Engineer: The target is a BFN domain-containing protein from Verrucomicrobiota.

Target sequence: MDNQVATVIVKGVMPTSSGCAVFLGNDDKIYVIYVDQGIGEAIQRAVSGEQTERPLTHDLMLTMLDGLGAEVERVVISDVQQGTFYARLILSMENELGHKIVEIDARPSDSIVLALASGKPIYTAKSVLDSVDDMSEILAKILQQDS

Starting minibinder sequence: MIDLKEAAKEYPNPSIVRLLFEFAVERNGMSEEERRKAAKEMLEAMAENGTSEEIIREAEKELLKVLQ

Predicted starting complex, target first:
Amino acid sequence: MDNQVATVIVKGVMPTSSGCAVFLGNDDKIYVIYVDQGIGEAIQRAVSGEQTERPLTHDLMLTMLDGLGAEVERVVISDVQQGTFYARLILSMENELGHKIVEIDARPSDSIVLALASGKPIYTAKSVLDSVDDMSEILAKILQQDS
Amino acid sequence: MIDLKEAAKEYPNPSIVRLLFEFAVERNGMSEEERRKAAKEMLEAMAENGTSEEIIREAEKELLKVLQ
């Protein structure tokens, strides 16, 4: 169902009138997810490796996971319906009972931040990639205008 | 700078129209009046260029989400 995925990376993060456009993709295709400005800033910080003086919400989430013996394994952008994207946040935990995999239905915005901050991969389901418009040419035009 | 009317003719796709509109609004600091005029002109340009009524309605729907 979502067994076929492609690895994607953040290709760009840009302010828009409604918040922020996050470009995800690879050499074959780039697509866009709209997020609020605060999430866009969090993604930029995660990409750059920037640290803040005090923990922000996503930092707290990772600290909590670590305290429970859990970690982010990967994120999958798993579905899109009428322009709304859905993600699964996949965690692992090790305890006295063994290994567990936990899958959480989460906003793509939060999931992307957590994956980036953890240095873990982001995937997009092939079905999602097949259904979205390719923004590679548009992103290139936008970036050229800024230089 | 992106000419929104020409872009709407070149890329008569609702998602691309919305993206380019939002980028232009942010970059140029467009007033509410200017936003509405630009959105109307983009939709009119699509119609003049032969874009199907269904696609124009989808583009209008996308633009309304961000015209507030």

Analyst: Every structure and outcome here is a computed prediction, with no experiment to confirm it.

Engineer: The first step is Y11→V with V66→H. Binder Y11 hydrogen-bonds to target E137 and rests against I138 and K141, while V66 grazes target S18. Does the pair leave binding intact?

Analyst: No, it severely impairs predicted binding, and no reliable bound arrangement emerges. Valine probably cannot span the surface tyrosine covers, though the histidine may share the blame.

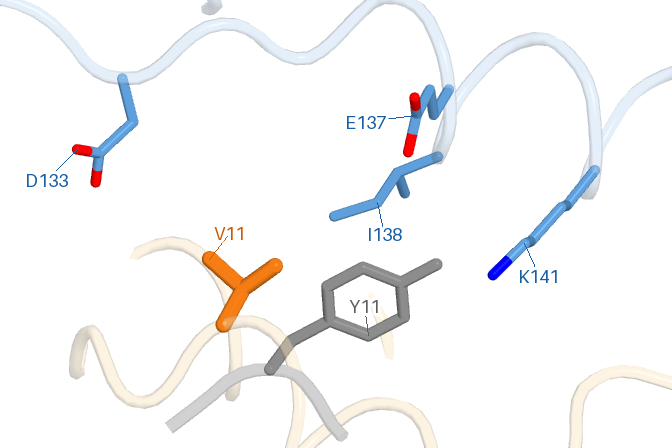
Binder Y11→V beside target E137, I138 and K141, with the old side chain gray, the new one orange and target residues blue. These views use one predicted model apiece and draw its polar contacts as dashes; the text counts only contacts that most of the models share.

Engineer: Binder E22 lies against target T16 and hydrogen-bonds to S17 and S18, and binder F23 touches target I142. Say what E22→W with F23→T does to the interaction.

Analyst: It greatly loosens the modelled interaction, leaving the binder's placement uncertain. Tryptophan may fit the polar loop poorly and threonine offers less nonpolar surface, but their effects cannot be separated.

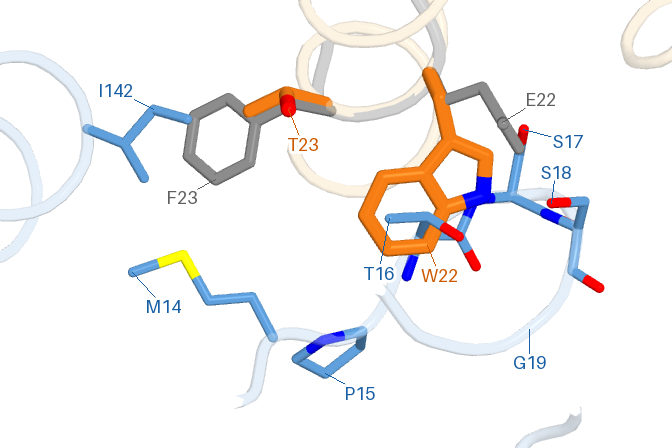
Binder E22→W and F23→T, laid onto the earlier pose, near target T16, S17, S18 and I142.

Engineer: Binder R27 forms a salt bridge with target D146 and a hydrogen bond to the Q145 backbone. Would R27→Y bind more weakly or more strongly than the reference, our best design so far?

Analyst: More weakly, the prediction suggests. Its contacts are unresolved, but tyrosine lacks the positive charge that pairs with aspartate, a plausible cause.

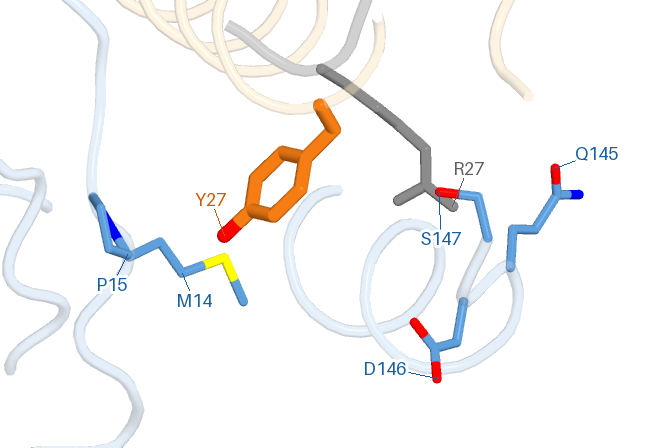
Binder R27→Y near target Q145 and D146.

Engineer: Binder R18 leans on target Y34. Would R18→G count as an affinity-maturing mutation?

Analyst: No, it sharply erodes predicted affinity, and the binder has no clear placement. Glycine leaves nothing to cover the ring, and its flexibility may also weaken the binder's second helix, which supplies most of the interface.

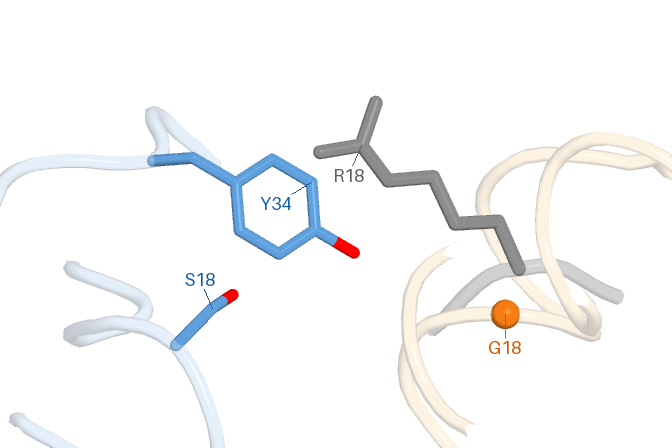
Binder R18→G near target S18 and Y34.

Engineer: R18→M changes that same neighbour of target Y34, and E26→L replaces a binder residue lying against target P15 and T16. Does binding survive the pair intact?

Analyst: No, computed binding is impaired. Without a trustworthy complex, contacts cannot explain why or tell which mutation is responsible. The starting design remains the reference.

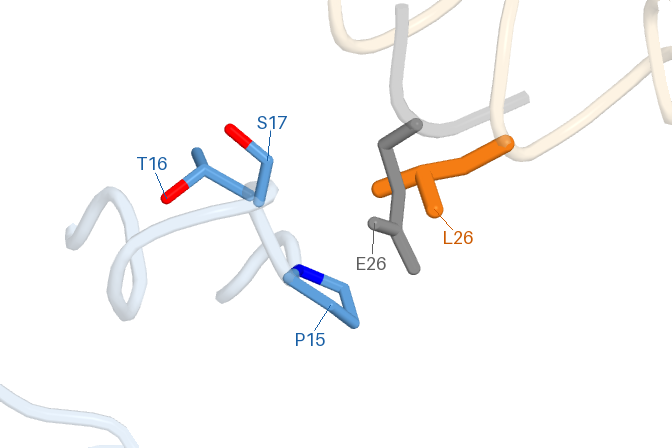
Binder E26→L near target P15, T16 and S17.

Engineer: Binder L19 touches target F23 and Y34, and E26 still meets target P15 and T16. What does L19→I with E26→F do to the interaction?

Analyst: It tightens the predicted interaction, and both mutations enter the reference. I19 keeps its partners and adds target M14, which binder F23 now also reaches. F26 covers target P15 and T16. Better nonpolar packing, perhaps including the ring against proline, seems to outweigh binder E22 losing its hydrogen bonds to the target serines. Neither mutation can take sole credit.

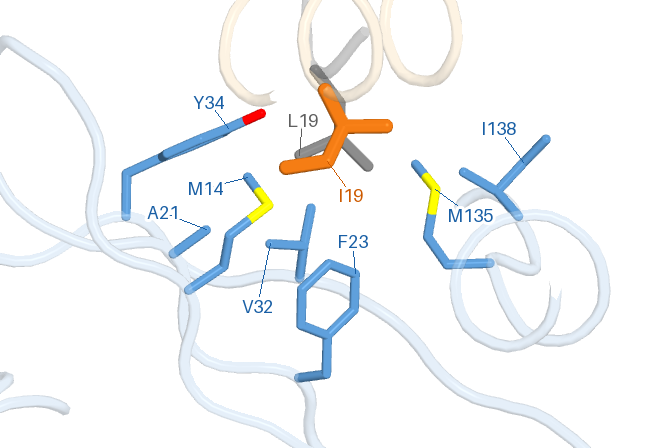
Binder L19→I among target M14, F23 and Y34.

Engineer: Next is I19→L with M30→Y. Binder I19 contacts target M14, F23 and Y34, while M30 has no steady partner. Weaker or stronger than the reference?

Analyst: Weaker, by the prediction. L19 loses target Y34 and Y30 finds no lasting contact, although binder E22 regains hydrogen bonds. Isoleucine's branching may suit this patch better, but the tyrosine could carry its own cost.

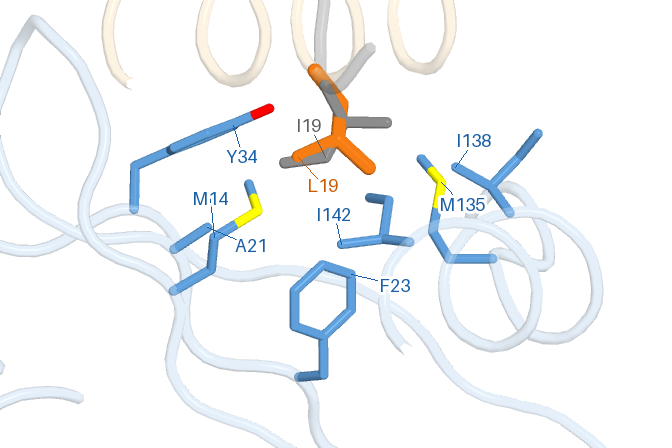
Binder I19→L among target M14, F23 and Y34.

Engineer: Binder I2 rests against target Q145. Would I2→S mature affinity?

Analyst: No, expected affinity erodes. S2 makes no steady contact, and binder I19 loses target M14. New polar links from binder E10 and Y11 to target K141 apparently do not compensate. Serine is probably too small to hold this end against the target helix.

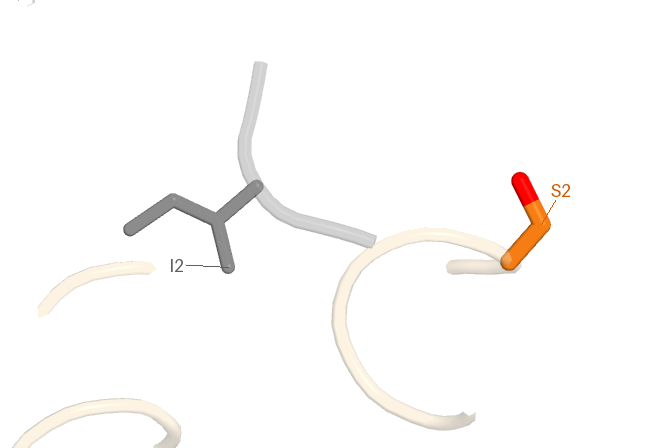
Binder I2→S, with the old binder laid onto the new pose and no target residue close enough to draw.

Engineer: Binder F26 covers target P15 and T16, and V66 brushes target S17. Does F26→L with V66→Y leave binding intact?

Analyst: No, modelled binding suffers badly, with no dependable docking. Both variants carrying leucine at binder position 26 lose ground, hinting that it suits the proline poorly, but each includes a second mutation.

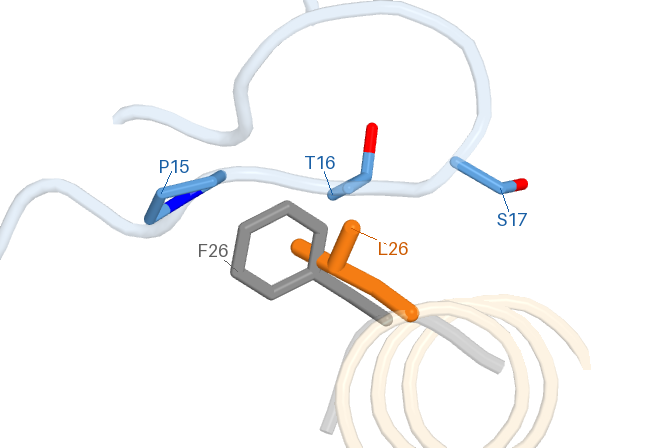
Binder F26→L near target P15, T16 and S17.

Engineer: Now I19→L comes with F23→Y. Binder I19 meets target M14, F23 and Y34, and binder F23 meets target M14, I142, Q145 and D146. Say what happens to the interaction.

Analyst: Nothing notable; the predicted interaction holds, and the reference stays. L19 trades target Y34 for I142, Y23 hydrogen-bonds to target D146, and binder E22 gains bonds to target T16 and S18. These gains may offset the lost packing, or both mutations may be nearly neutral.

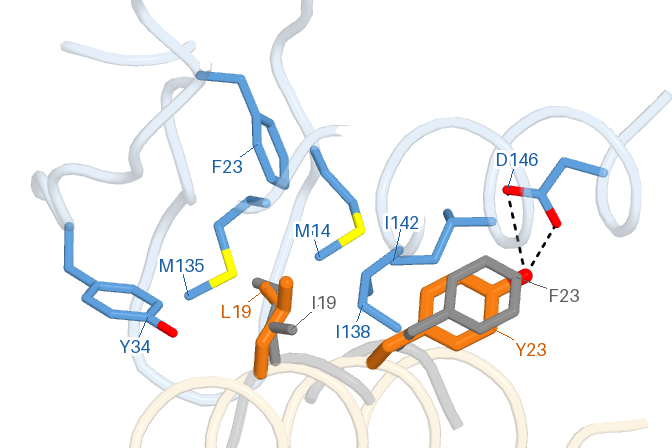
Binder I19→L and F23→Y near target M14, F23, Y34, I142 and D146.

Engineer: Binder R18 lies on target Y34, and R35 only skims target S17. Would R18→L with R35→K bind more weakly or more strongly?

Analyst: More strongly, in the prediction, so this becomes the reference. L18 keeps target Y34, K35 has no steady contact, and binder E22 gains hydrogen bonds to target S17. Covering the ring evidently needs no charge, and leucine supplies nonpolar surface that glycine lacks, though K35 may contribute too.

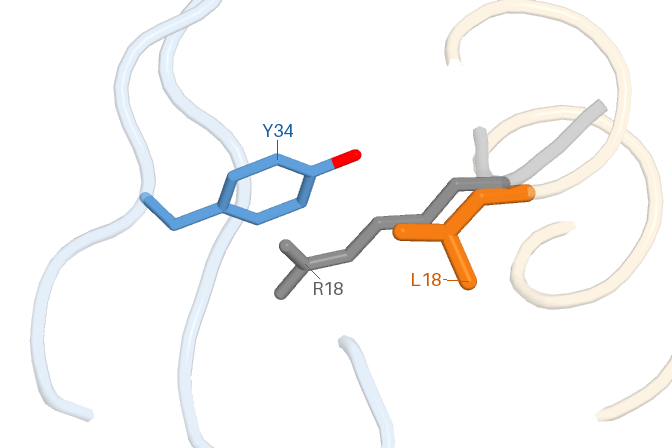
Binder R18→L beside target Y34.

Engineer: Binder I16 sits against target M135 and I138. Is I16→K an affinity-maturing mutation?

Analyst: Yes, it matures predicted affinity and joins the reference. K16 touches the same residues, so contacts do not explain the gain. Its carbon chain may preserve the packing while its charge complements nearby target D133 and D134, although no salt bridge appears.

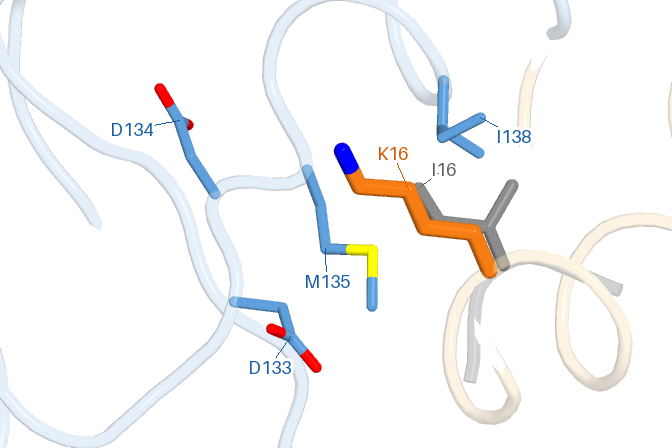
Binder I16→K near target D133, D134, M135 and I138.

Engineer: Binder E22 now touches target T16 and hydrogen-bonds to both the side chain and backbone of S17. Does E22→L leave binding intact?

Analyst: No, predicted binding is heavily impaired, and the binder cannot be placed reliably. Leucine's side chain forms no hydrogen bonds. This single mutation suggests that the target loop wants a polar partner, consistent with the earlier tryptophan variant.

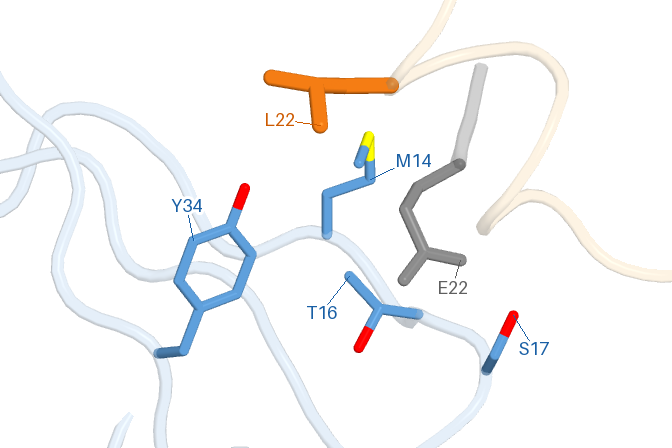
Binder E22→L, laid onto the earlier pose, near target T16 and S17.

Engineer: Binder L20 contacts target I138, and binder F23 contacts target M14, I142 and Q145. What does L20→R with F23→P do to the interaction?

Analyst: It loosens the computed interaction drastically, and no convincing complex forms. Proline probably disrupts the binder's second helix, while arginine brings charge to a nonpolar contact. Either could be enough.

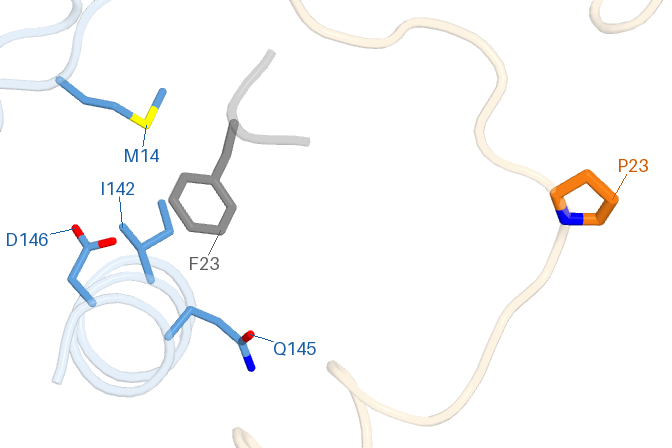
Binder F23→P, laid onto the earlier pose, near target M14, I142 and Q145.

Engineer: Binder S15 hydrogen-bonds to target D133, and V66 lightly touches target S17. Would S15→Q with V66→I be weaker or stronger than the reference?

Analyst: Far weaker, as modelled. Q15 loses the bond and only grazes target Y34 and M135, while I66 keeps its faint contact. Binder L18 and I19 both lose target Y34, and I19 also loses target F23. The longer glutamine may shift the helix off this patch, though its effect is not isolated.

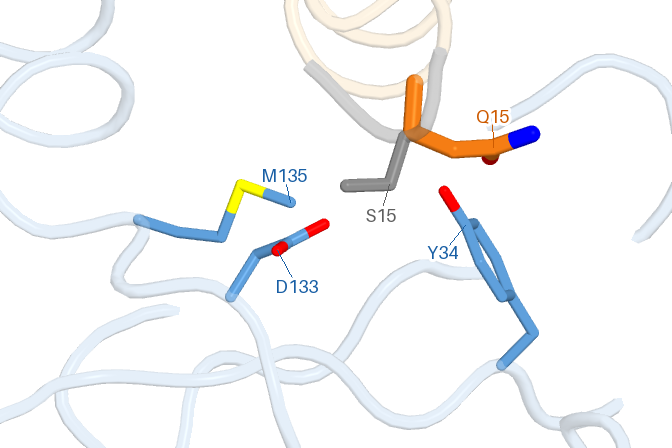
Binder S15→Q near target Y34, D133 and M135.

Engineer: Binder M1 makes a backbone hydrogen bond to target Q145, and K35 now just brushes target S17. Would M1→L with K35→E mature affinity?

Analyst: No, predicted affinity falls steeply. L1 keeps the bond, E35 has no steady contact, and binder E22 loses its bond to the target S17 backbone. Those small shifts hardly explain so large a drop. The charge reversal might disturb E22, but that is conjecture.

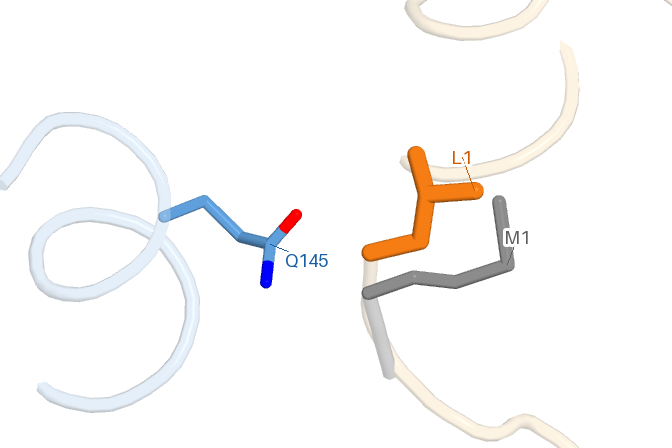
Binder M1→L beside target Q145.

Engineer: Binder N13 and S15 both hydrogen-bond to target D133. Does N13→Y with S15→W leave binding intact?

Analyst: No, expected binding is greatly impaired, and the bound geometry is uncertain. Bulky rings probably cannot reproduce the close bonds that small polar side chains make with this aspartate.

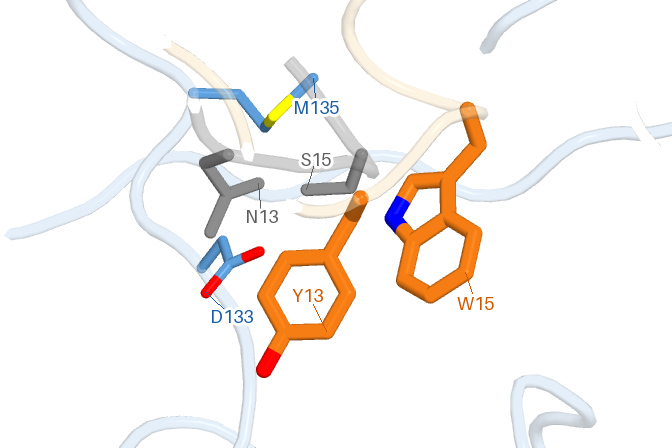
Binder N13→Y and S15→W near target D133 and M135.

Engineer: Which design is best overall?

Analyst: The reference that carries I16→K, R18→L, L19→I, E26→F and R35→K. It is predicted to bind far better than the start, with a confidently modelled interface.

Its sequence: MIDLKEAAKEYPNPSKVLILFEFAVFRNGMSEEEKRKAAKEMLEAMAENGTSEEIIREAEKELLKVLQ

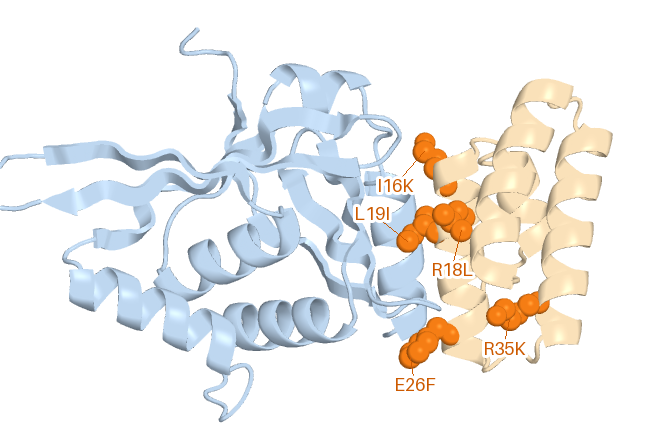
The whole final complex, with the target pale blue, the binder pale orange and side chains that differ from the start as orange spheres.

Engineer: What does this target want from a binder?

Analyst: The predictions favor an unbroken helix with a nonpolar face. Binder L18 covers target Y34, I19 sits among target M14, F23, Y34 and I138, and L20 meets target I138. An aromatic ring at binder position 23 reaches target M14 and I142, and F26 covers target P15. Most of these preferences come from paired mutations, whereas lysine's advantage over isoleucine at binder position 16 stands alone.

Around that face, they favor polar partners: small N13 and S15 for target D133, E22 for the target loop around S17, and positive R27 for target D146. Binder I2 and Y11 add substantial side chains along the target helix.

They argue against shrinking binder position 2, putting glycine at 18, making 22 nonpolar or trading the arginine at 27 for tyrosine. With less certainty about the individual cause, they also disfavor valine at 11, bulk at 13 and 15, arginine at 20, proline or threonine at 23, leucine at 26 and a negative charge at 35.